# Mutational analysis of a minibinder against a Burkholderia NUDIX protein

The target is a NUDIX domain-containing protein from Burkholderia.

Target sequence: MKERATVLCRRGDRILLVARLNARWVLPGGTPRPGESLRDAARRELLEETGLACGNARYLFRIAGAHKVHHVFLAEIDPDAIARPMSEIAHCAWIDRESVGSLHCSRPTPLVVELAFDWLRQPRLVPGVIDHDVFADIAA

Starting binder sequence: MSRAEKMAAHVIRIMRKMLKIAKKSGEMSPKDFQRAVDLYNELKRLFRRGEVTEEKIGKIWDEFLRIVMDEN

Predicted complex (target, then binder):
Amino acid sequence: MKERATVLCRRGDRILLVARLNARWVLPGGTPRPGESLRDAARRELLEETGLACGNARYLFRIAGAHKVHHVFLAEIDPDAIARPMSEIAHCAWIDRESVGSLHCSRPTPLVVELAFDWLRQPRLVPGVIDHDVFADIAA
Amino acid sequence: MSRAEKMAAHVIRIMRKMLKIAKKSGEMSPKDFQRAVDLYNELKRLFRRGEVTEEKIGKIWDEFLRIVMDEN
């Protein structure tokens, strides 16, 4: 099963999404390089795709579909920083949580966004989530 | 409420939202969508009967995610 570092950048109820030219909207992120931790991959992918420097990337949870595991990190971003499309990314946008379902997103993207907001509200009530941050220790 | 009951109530609410998103996207086959709905309804029945456990919730949630997150 493939592992992905998936990055949530939040400003209130807005979330940062990115898209390659003519492609579906996704959360920033990617596969870790050989020897790279998931946390470092999250920070690197965010910087490469959007130019945003992450002060801290806090592990939230993992979510596994049939073929891929998303390791979701909350990125701490300067509130005044400007995201811009970089590398292979053609578009960056801050999207209201309620509007994510109206965008042409990858299948997991709106689901991960909804789970992430629910997690930030009540992190201890979802199966497979524990009271302490054991996945952050593993992913670091 | 017990820890399991609080967890079930929370998961039921999340599953409902995820089903709305999945229906709107139209990307799931009707058969897979109905299987996801059946899991949601099963968890609701267990909750109403006071029969939820963390183990049962986890099994239902894991299968639900396998169906809705990626194509099988």

Every structure and every judgement of binding here comes from computation, not from experiment.

## 1. Ile21 to Arg and Ile67 to Gln

Mutating the binder's Ile21 to Arg and Ile67 to Gln greatly reduces predicted binding. Ile21, in helix 1, lies against target Pro110, Leu111 and Glu114, whereas arginine reaches only Pro110. Position 67, in helix 3, keeps its backbone hydrogen bond to target Arg107. Lost nonpolar packing is a plausible cause, although the two mutations are not separated.

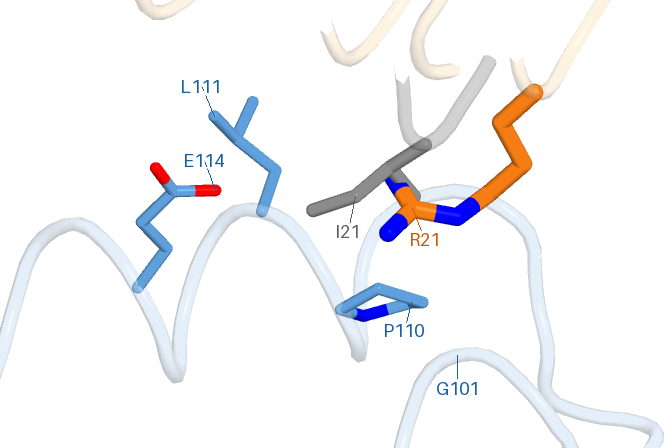
Ile21 to Arg, with the old side chain in gray, the new one in orange and target residues including Pro110, Leu111 and Glu114 in blue. Each close-up shows one of several predicted models, with close polar atoms joined by dashes; the text follows the consensus of the predictions, so the two can differ.

## 2. Asp70 to Tyr

Asp70 to Tyr ranks lower than the parent, which is still the starting design. From the binder's C-terminal loop, aspartate hydrogen-bonds to the backbone of target Ala66, His67 and Lys68. Tyrosine merely rests against His67, suggesting that a bulky ring cannot replace a compact carboxylate here.

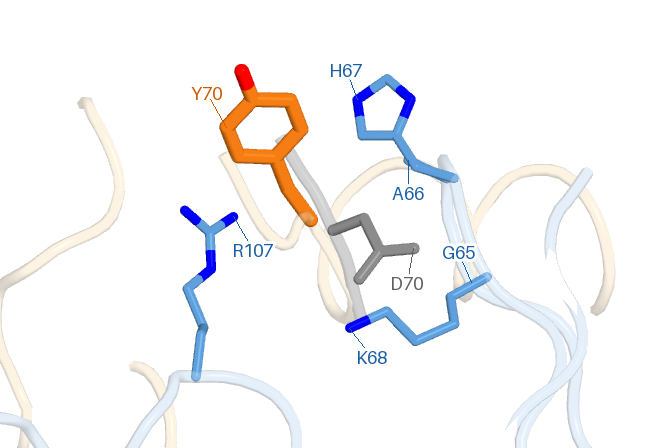
Asp70 to Tyr beside target Ala66, His67 and Lys68.

## 3. Val11 to Ile

With Val11 to Ile in helix 1, the modelled interface deteriorates. Valine touches target Pro127, but isoleucine finds no stable partner, and binder Ile57 and Trp61 also lose that proline. The extra carbon may disturb their shared fit.

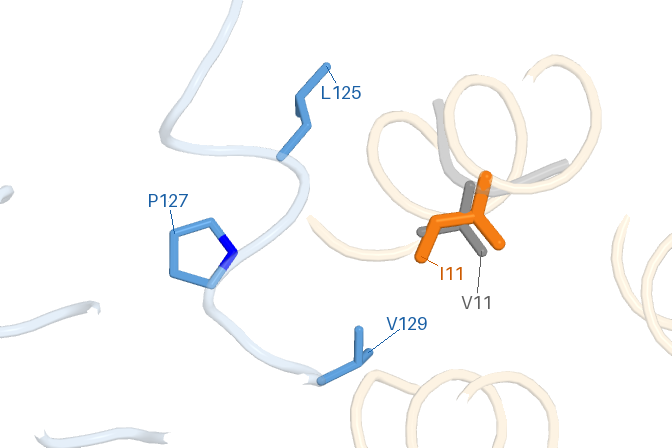
Val11 to Ile near target Leu125, Pro127 and Val129.

## 4. Trp61 to Phe and Met69 to His

Together, Trp61 to Phe and Met69 to His score far below the parent. In helix 3, Trp61 covers target Leu115, Val126 and Pro127, while Met69 sits among target Ile63, Gly65, Pro108 and Leu111. The variant cannot be placed reliably, so its contacts are unknown. A smaller ring at 61 or a more polar residue at 69 could each undermine this hydrophobic face.

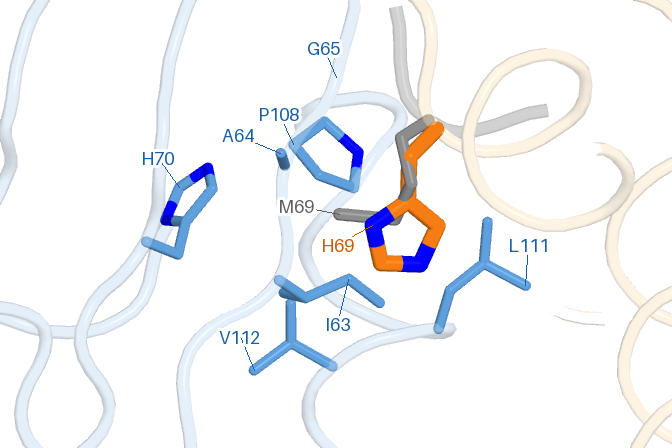
Met69 to His among target Ile63, Gly65, Pro108 and Leu111.

## 5. Arg3 to Phe and Arg66 to Asn

The variant carrying Arg3 to Phe and Arg66 to Asn is predicted to bind much more weakly. Neither arginine engages the target firmly, whereas Phe3 in helix 1 meets target Leu125 and Asn66 in helix 3 meets target Ala66. Binder Asp70, however, stops packing against Ala66, and binder Val68 loses its backbone bond to target Arg107. These losses may outweigh the gains.

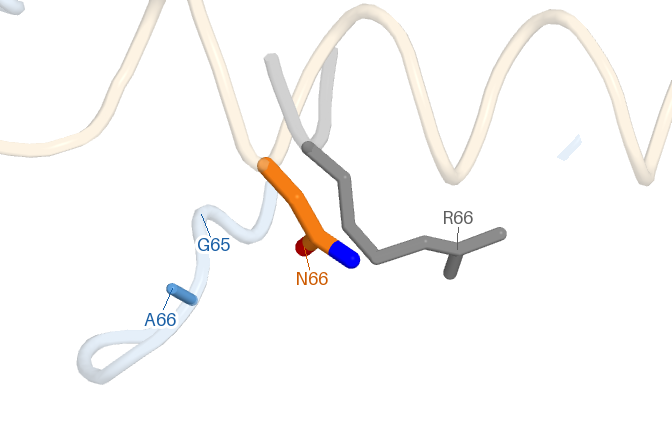
Arg66 to Asn next to target Gly65 and Ala66.

## 6. His10 to Asn

His10 to Asn leaves predicted binding essentially unchanged, and the parent is retained. In helix 1, histidine hydrogen-bonds to target Gln122 and leans on Leu125. Asparagine instead bonds to the backbone of Leu125 and touches target Arg124, apparently an even exchange of polar contacts.

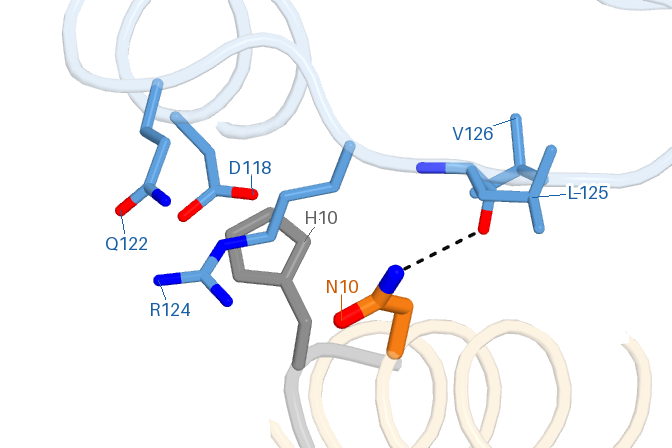
His10 to Asn with target Gln122, Arg124 and Leu125.

## 7. Met18 to Leu and Met28 to Leu

Met18 to Leu with Met28 to Leu ranks higher and becomes the parent. In helix 1, Leu18 extends methionine's contact with target Leu111 to Glu114 and Leu115, although binder Ile14 gives up Leu115. In the following loop, Leu28 settles against target Arg107, which methionine only grazes. Branched leucine may fit either surface more closely, but the credit cannot be divided.

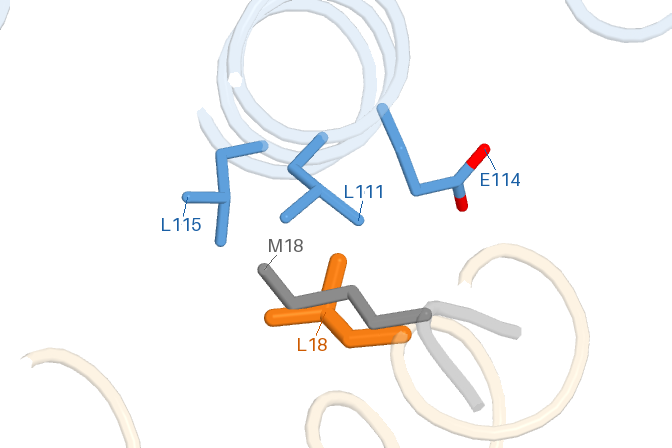
Met18 to Leu facing target Leu111, Glu114 and Leu115.

## 8. Leu65 to Ser

Predicted binding is sharply reduced by Leu65 to Ser in helix 3. Both residues touch target Ile63, but small, polar serine presumably buries it less well. Binder Val68 and Asp70 also lose hydrogen bonds to target Arg107 and Ala66, respectively.

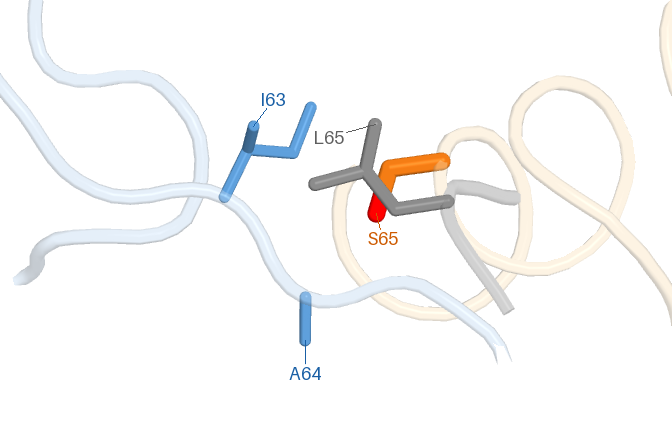
Leu65 to Ser beside target Ile63 and Ala64.

## 9. Met7 to Leu

Met7 to Leu scores about level with the parent and is not kept. This helix 1 position exchanges target Pro127 for target Phe135, and one nonpolar contact seems to compensate for the other.

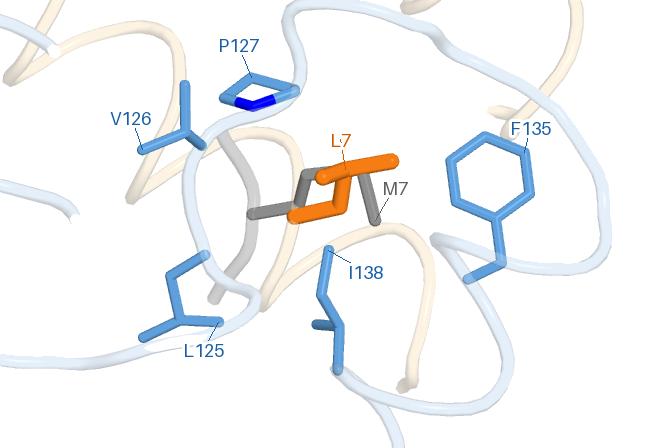
Met7 to Leu near target Pro127 and Phe135.

## 10. Ala22 to Leu

The modelled interface improves with Ala22 to Leu, which is carried forward. Alanine makes no lasting contact from helix 1, whereas leucine reaches target Arg107 and Leu111. The longer side chain probably fills unused space, more than offsetting the lost backbone bond between binder Ile67 and target Arg107.

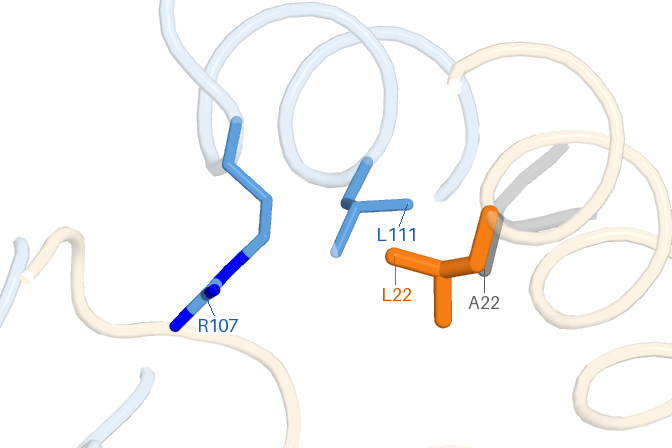
Ala22 to Leu with target Arg107 and Leu111.

## 11. His10 to Phe and Glu71 to Leu

Combining His10 to Phe with Glu71 to Leu gives a design that ranks far lower. In the parent, His10 hydrogen-bonds to target Asp118 and Gln122, and Glu71 in the terminal loop bonds to the backbone of target Arg107. Neither new side chain can form such bonds, but this explanation is tentative because the variant has no dependable modelled position.

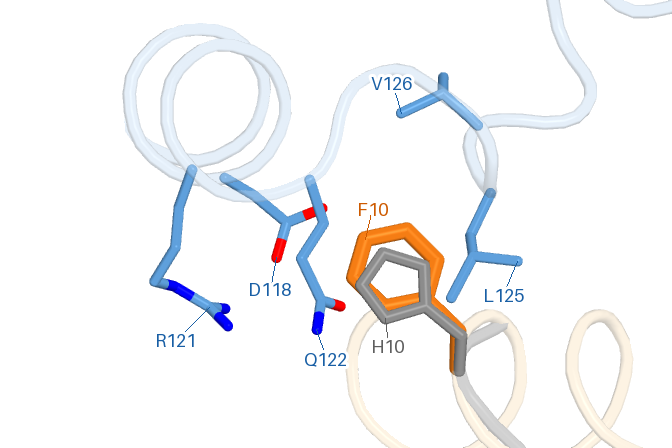
His10 to Phe, laid onto the parent's pose, near target Asp118, Gln122 and Leu125.

## 12. Glu27 to Ser and Glu71 to Asp

With Glu27 to Ser and Glu71 to Asp, the binder is predicted to bind more tightly, and both loop mutations enter the parent. The salt bridge to target Arg24 passes from Glu27 to Asp71, which retains contact with target Ser106 and Pro108 and the bond to the Arg107 backbone. Ser27 adds a hydrogen bond from its own backbone to Arg107. The shorter residues may work as a pair, since neither is tested alone.

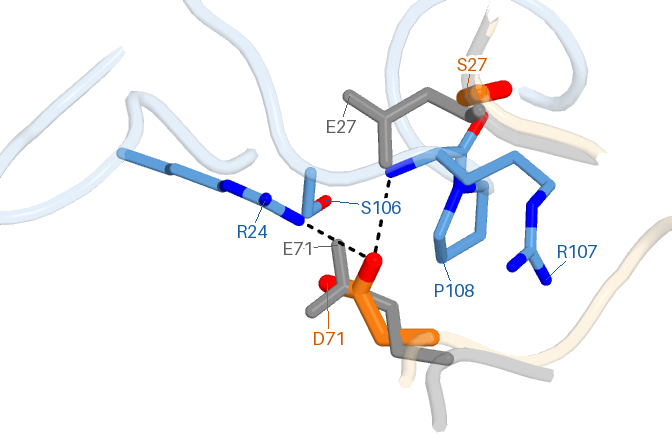
Glu71 to Asp and Glu27 to Ser around target Arg24, Ser106, Arg107 and Pro108.

## 13. Ile67 to Thr and Val68 to Trp

Ile67 to Thr and Val68 to Trp, both in helix 3, score far below the new parent. Threonine loses a marginal contact with target Arg107. Where valine touches only target Leu111, tryptophan also reaches Arg107, Pro108 and Leu115. Binder Ile21 meanwhile loses Leu111, so crowding is possible, but the contacts do not clearly explain so large a drop.

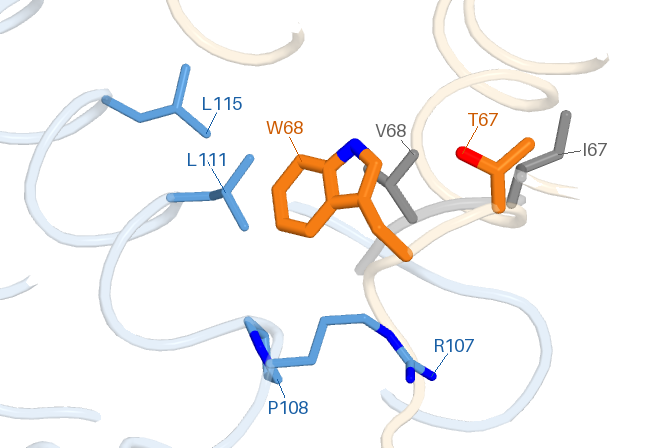
Val68 to Trp and Ile67 to Thr beside target Arg107, Pro108, Leu111 and Leu115.

## 14. Lys17 to Arg and Leu28 to Tyr

The modelled interface deteriorates markedly with Lys17 to Arg and Leu28 to Tyr. Arg17 preserves the salt bridge from helix 1 to target Glu114. Tyr28 only brushes target Arg107, and binder Ser27 also stops packing there, which suggests that the ring fits this loop less well than leucine.

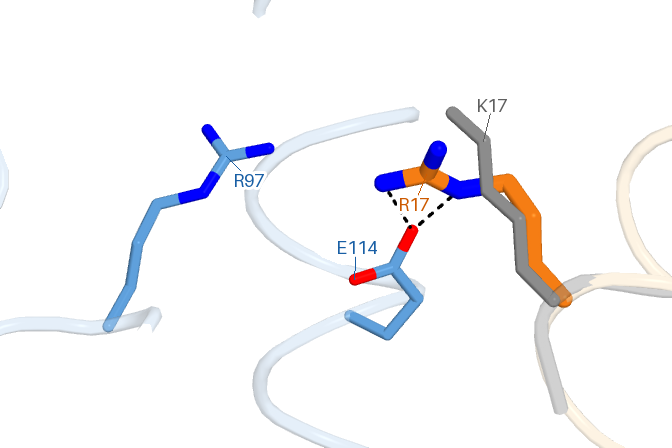
Lys17 to Arg with target Arg97 and Glu114.

## 15. Arg3 to Lys

Predicted binding is about unchanged by Arg3 to Lys, so the parent stands. The charge is conserved, and neither side chain holds a contact with the target.

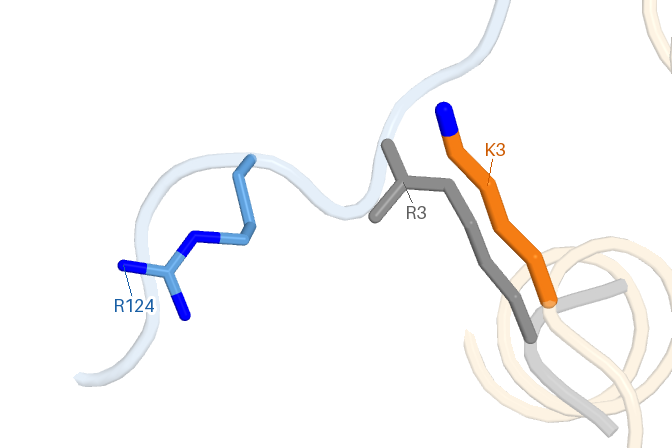
Arg3 to Lys near target Arg124.

## 16. Arg13 to Leu and Asp62 to Lys

Arg13 to Leu with Asp62 to Lys ranks alongside the parent and is not adopted. Arg13 in helix 1 only skims target Gln122, and leucine has no steady partner. Position 62 in helix 3 stays out of contact with either charge. Binder Met7 and Val11 lose target Pro127 without evident cost.

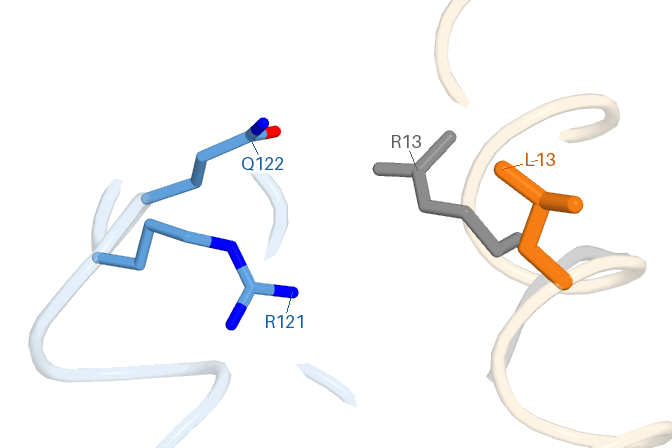
Arg13 to Leu near target Arg121 and Gln122.

## 17. Leu28 to Val and Asp70 to Met

Leu28 to Val and Asp70 to Met strongly reduce predicted binding. The shorter valine scarcely reaches target Arg107. Met70 keeps its main-chain bond to Arg107 but loses the bonds to target Ala66, His67 and Lys68, and binder Asp71 loses its salt bridge. The missing carboxylate probably matters, as in round 2, though valine may contribute.

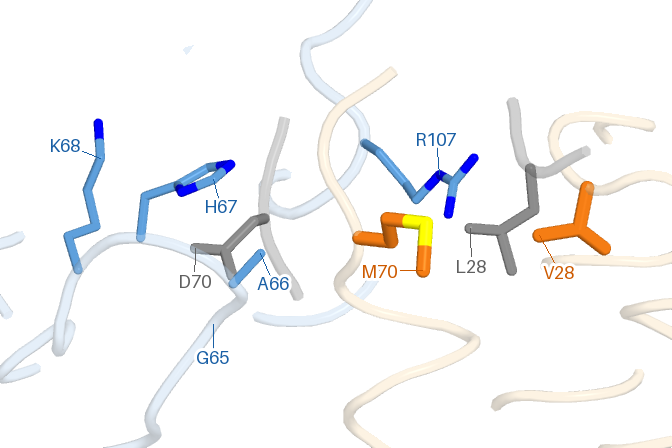
Asp70 to Met and Leu28 to Val with target Ala66, His67, Lys68 and Arg107.

## 18. Arg66 to Glu and Asp70 to His

The design with Arg66 to Glu and Asp70 to His ranks far lower than the parent. Position 66 remains peripheral. His70 still touches target Ala66 and His67 but forms none of aspartate's bonds to that loop's backbone, again pointing to a need for the carboxylate.

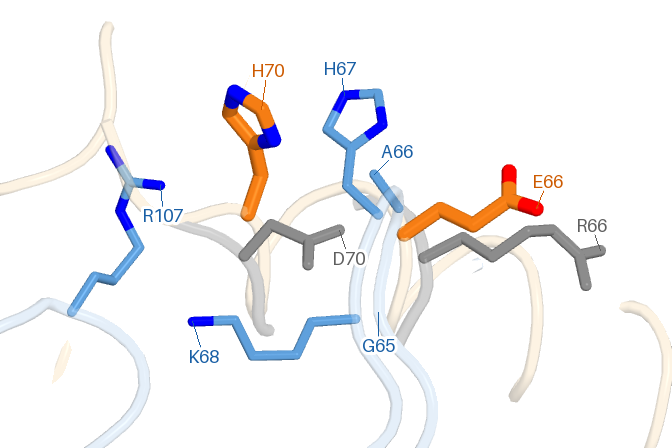
Asp70 to His and Arg66 to Glu beside target Ala66, His67, Lys68 and Arg107.

## 19. Arg3 to Gly

Arg3 to Gly scores about the same as the parent and is not retained. Neither residue has a stable target contact, so this side chain appears dispensable.

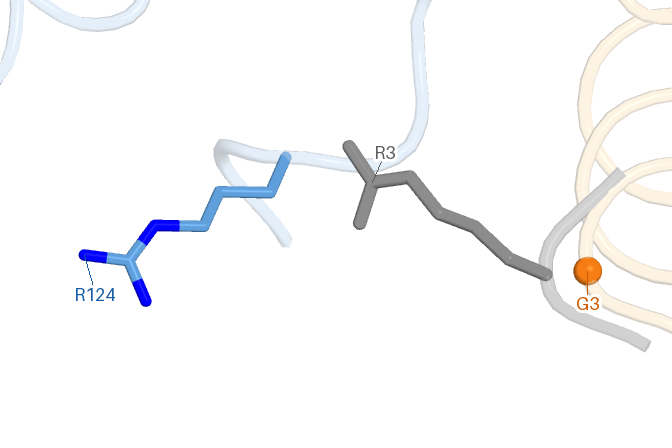
Arg3 to Gly near target Arg124.

## The best design and the target's preferences

The parent established in round 12 is the best overall and ranks far higher than the start, with a confidently predicted interface. It carries Met18 to Leu, Ala22 to Leu, Glu27 to Ser, Met28 to Leu and Glu71 to Asp.

Final binder sequence: MSRAEKMAAHVIRIMRKLLKILKKSGSLSPKDFQRAVDLYNELKRLFRRGEVTEEKIGKIWDEFLRIVMDDN

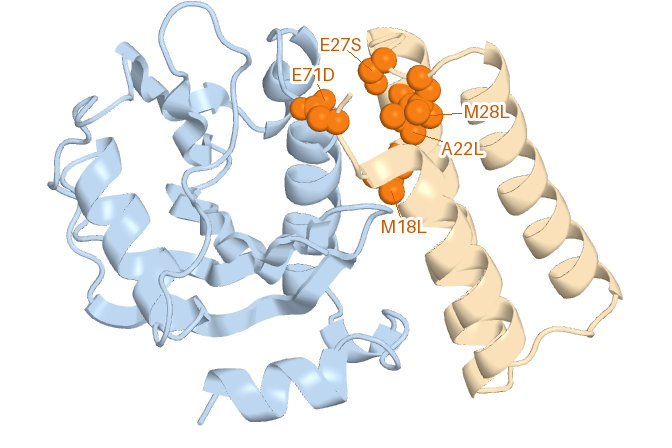
The final complex, with the target in pale blue, the binder in pale orange and side chains that differ from the start as orange spheres.

The predictions favor aliphatic side chains at binder positions 18, 21, 22 and 28, packed around target Arg107 and the helix bearing Leu111 and Leu115. Binder Trp61, Leu65, Val68 and Met69 extend this hydrophobic face to target Ile63 and Pro127. The terminal loop is best served by short acidic residues: Asp70 for the target backbone from Ala66 to Lys68, and Asp71, accompanied by Ser27, for target Arg24. Binder position 10 accepts either histidine or asparagine as a hydrogen-bonding partner.

Single mutations in the binder argue against isoleucine at 11, serine at 65 and tyrosine at 70. Paired mutations caution, less directly, against charge at 21, replacing Leu28, Trp61 or Met69, added bulk at 68, and nonpolar residues at 10 and 71. Positions 3, 13 and 62 lie largely outside the interface and accept some substitutions, but show no predicted gain.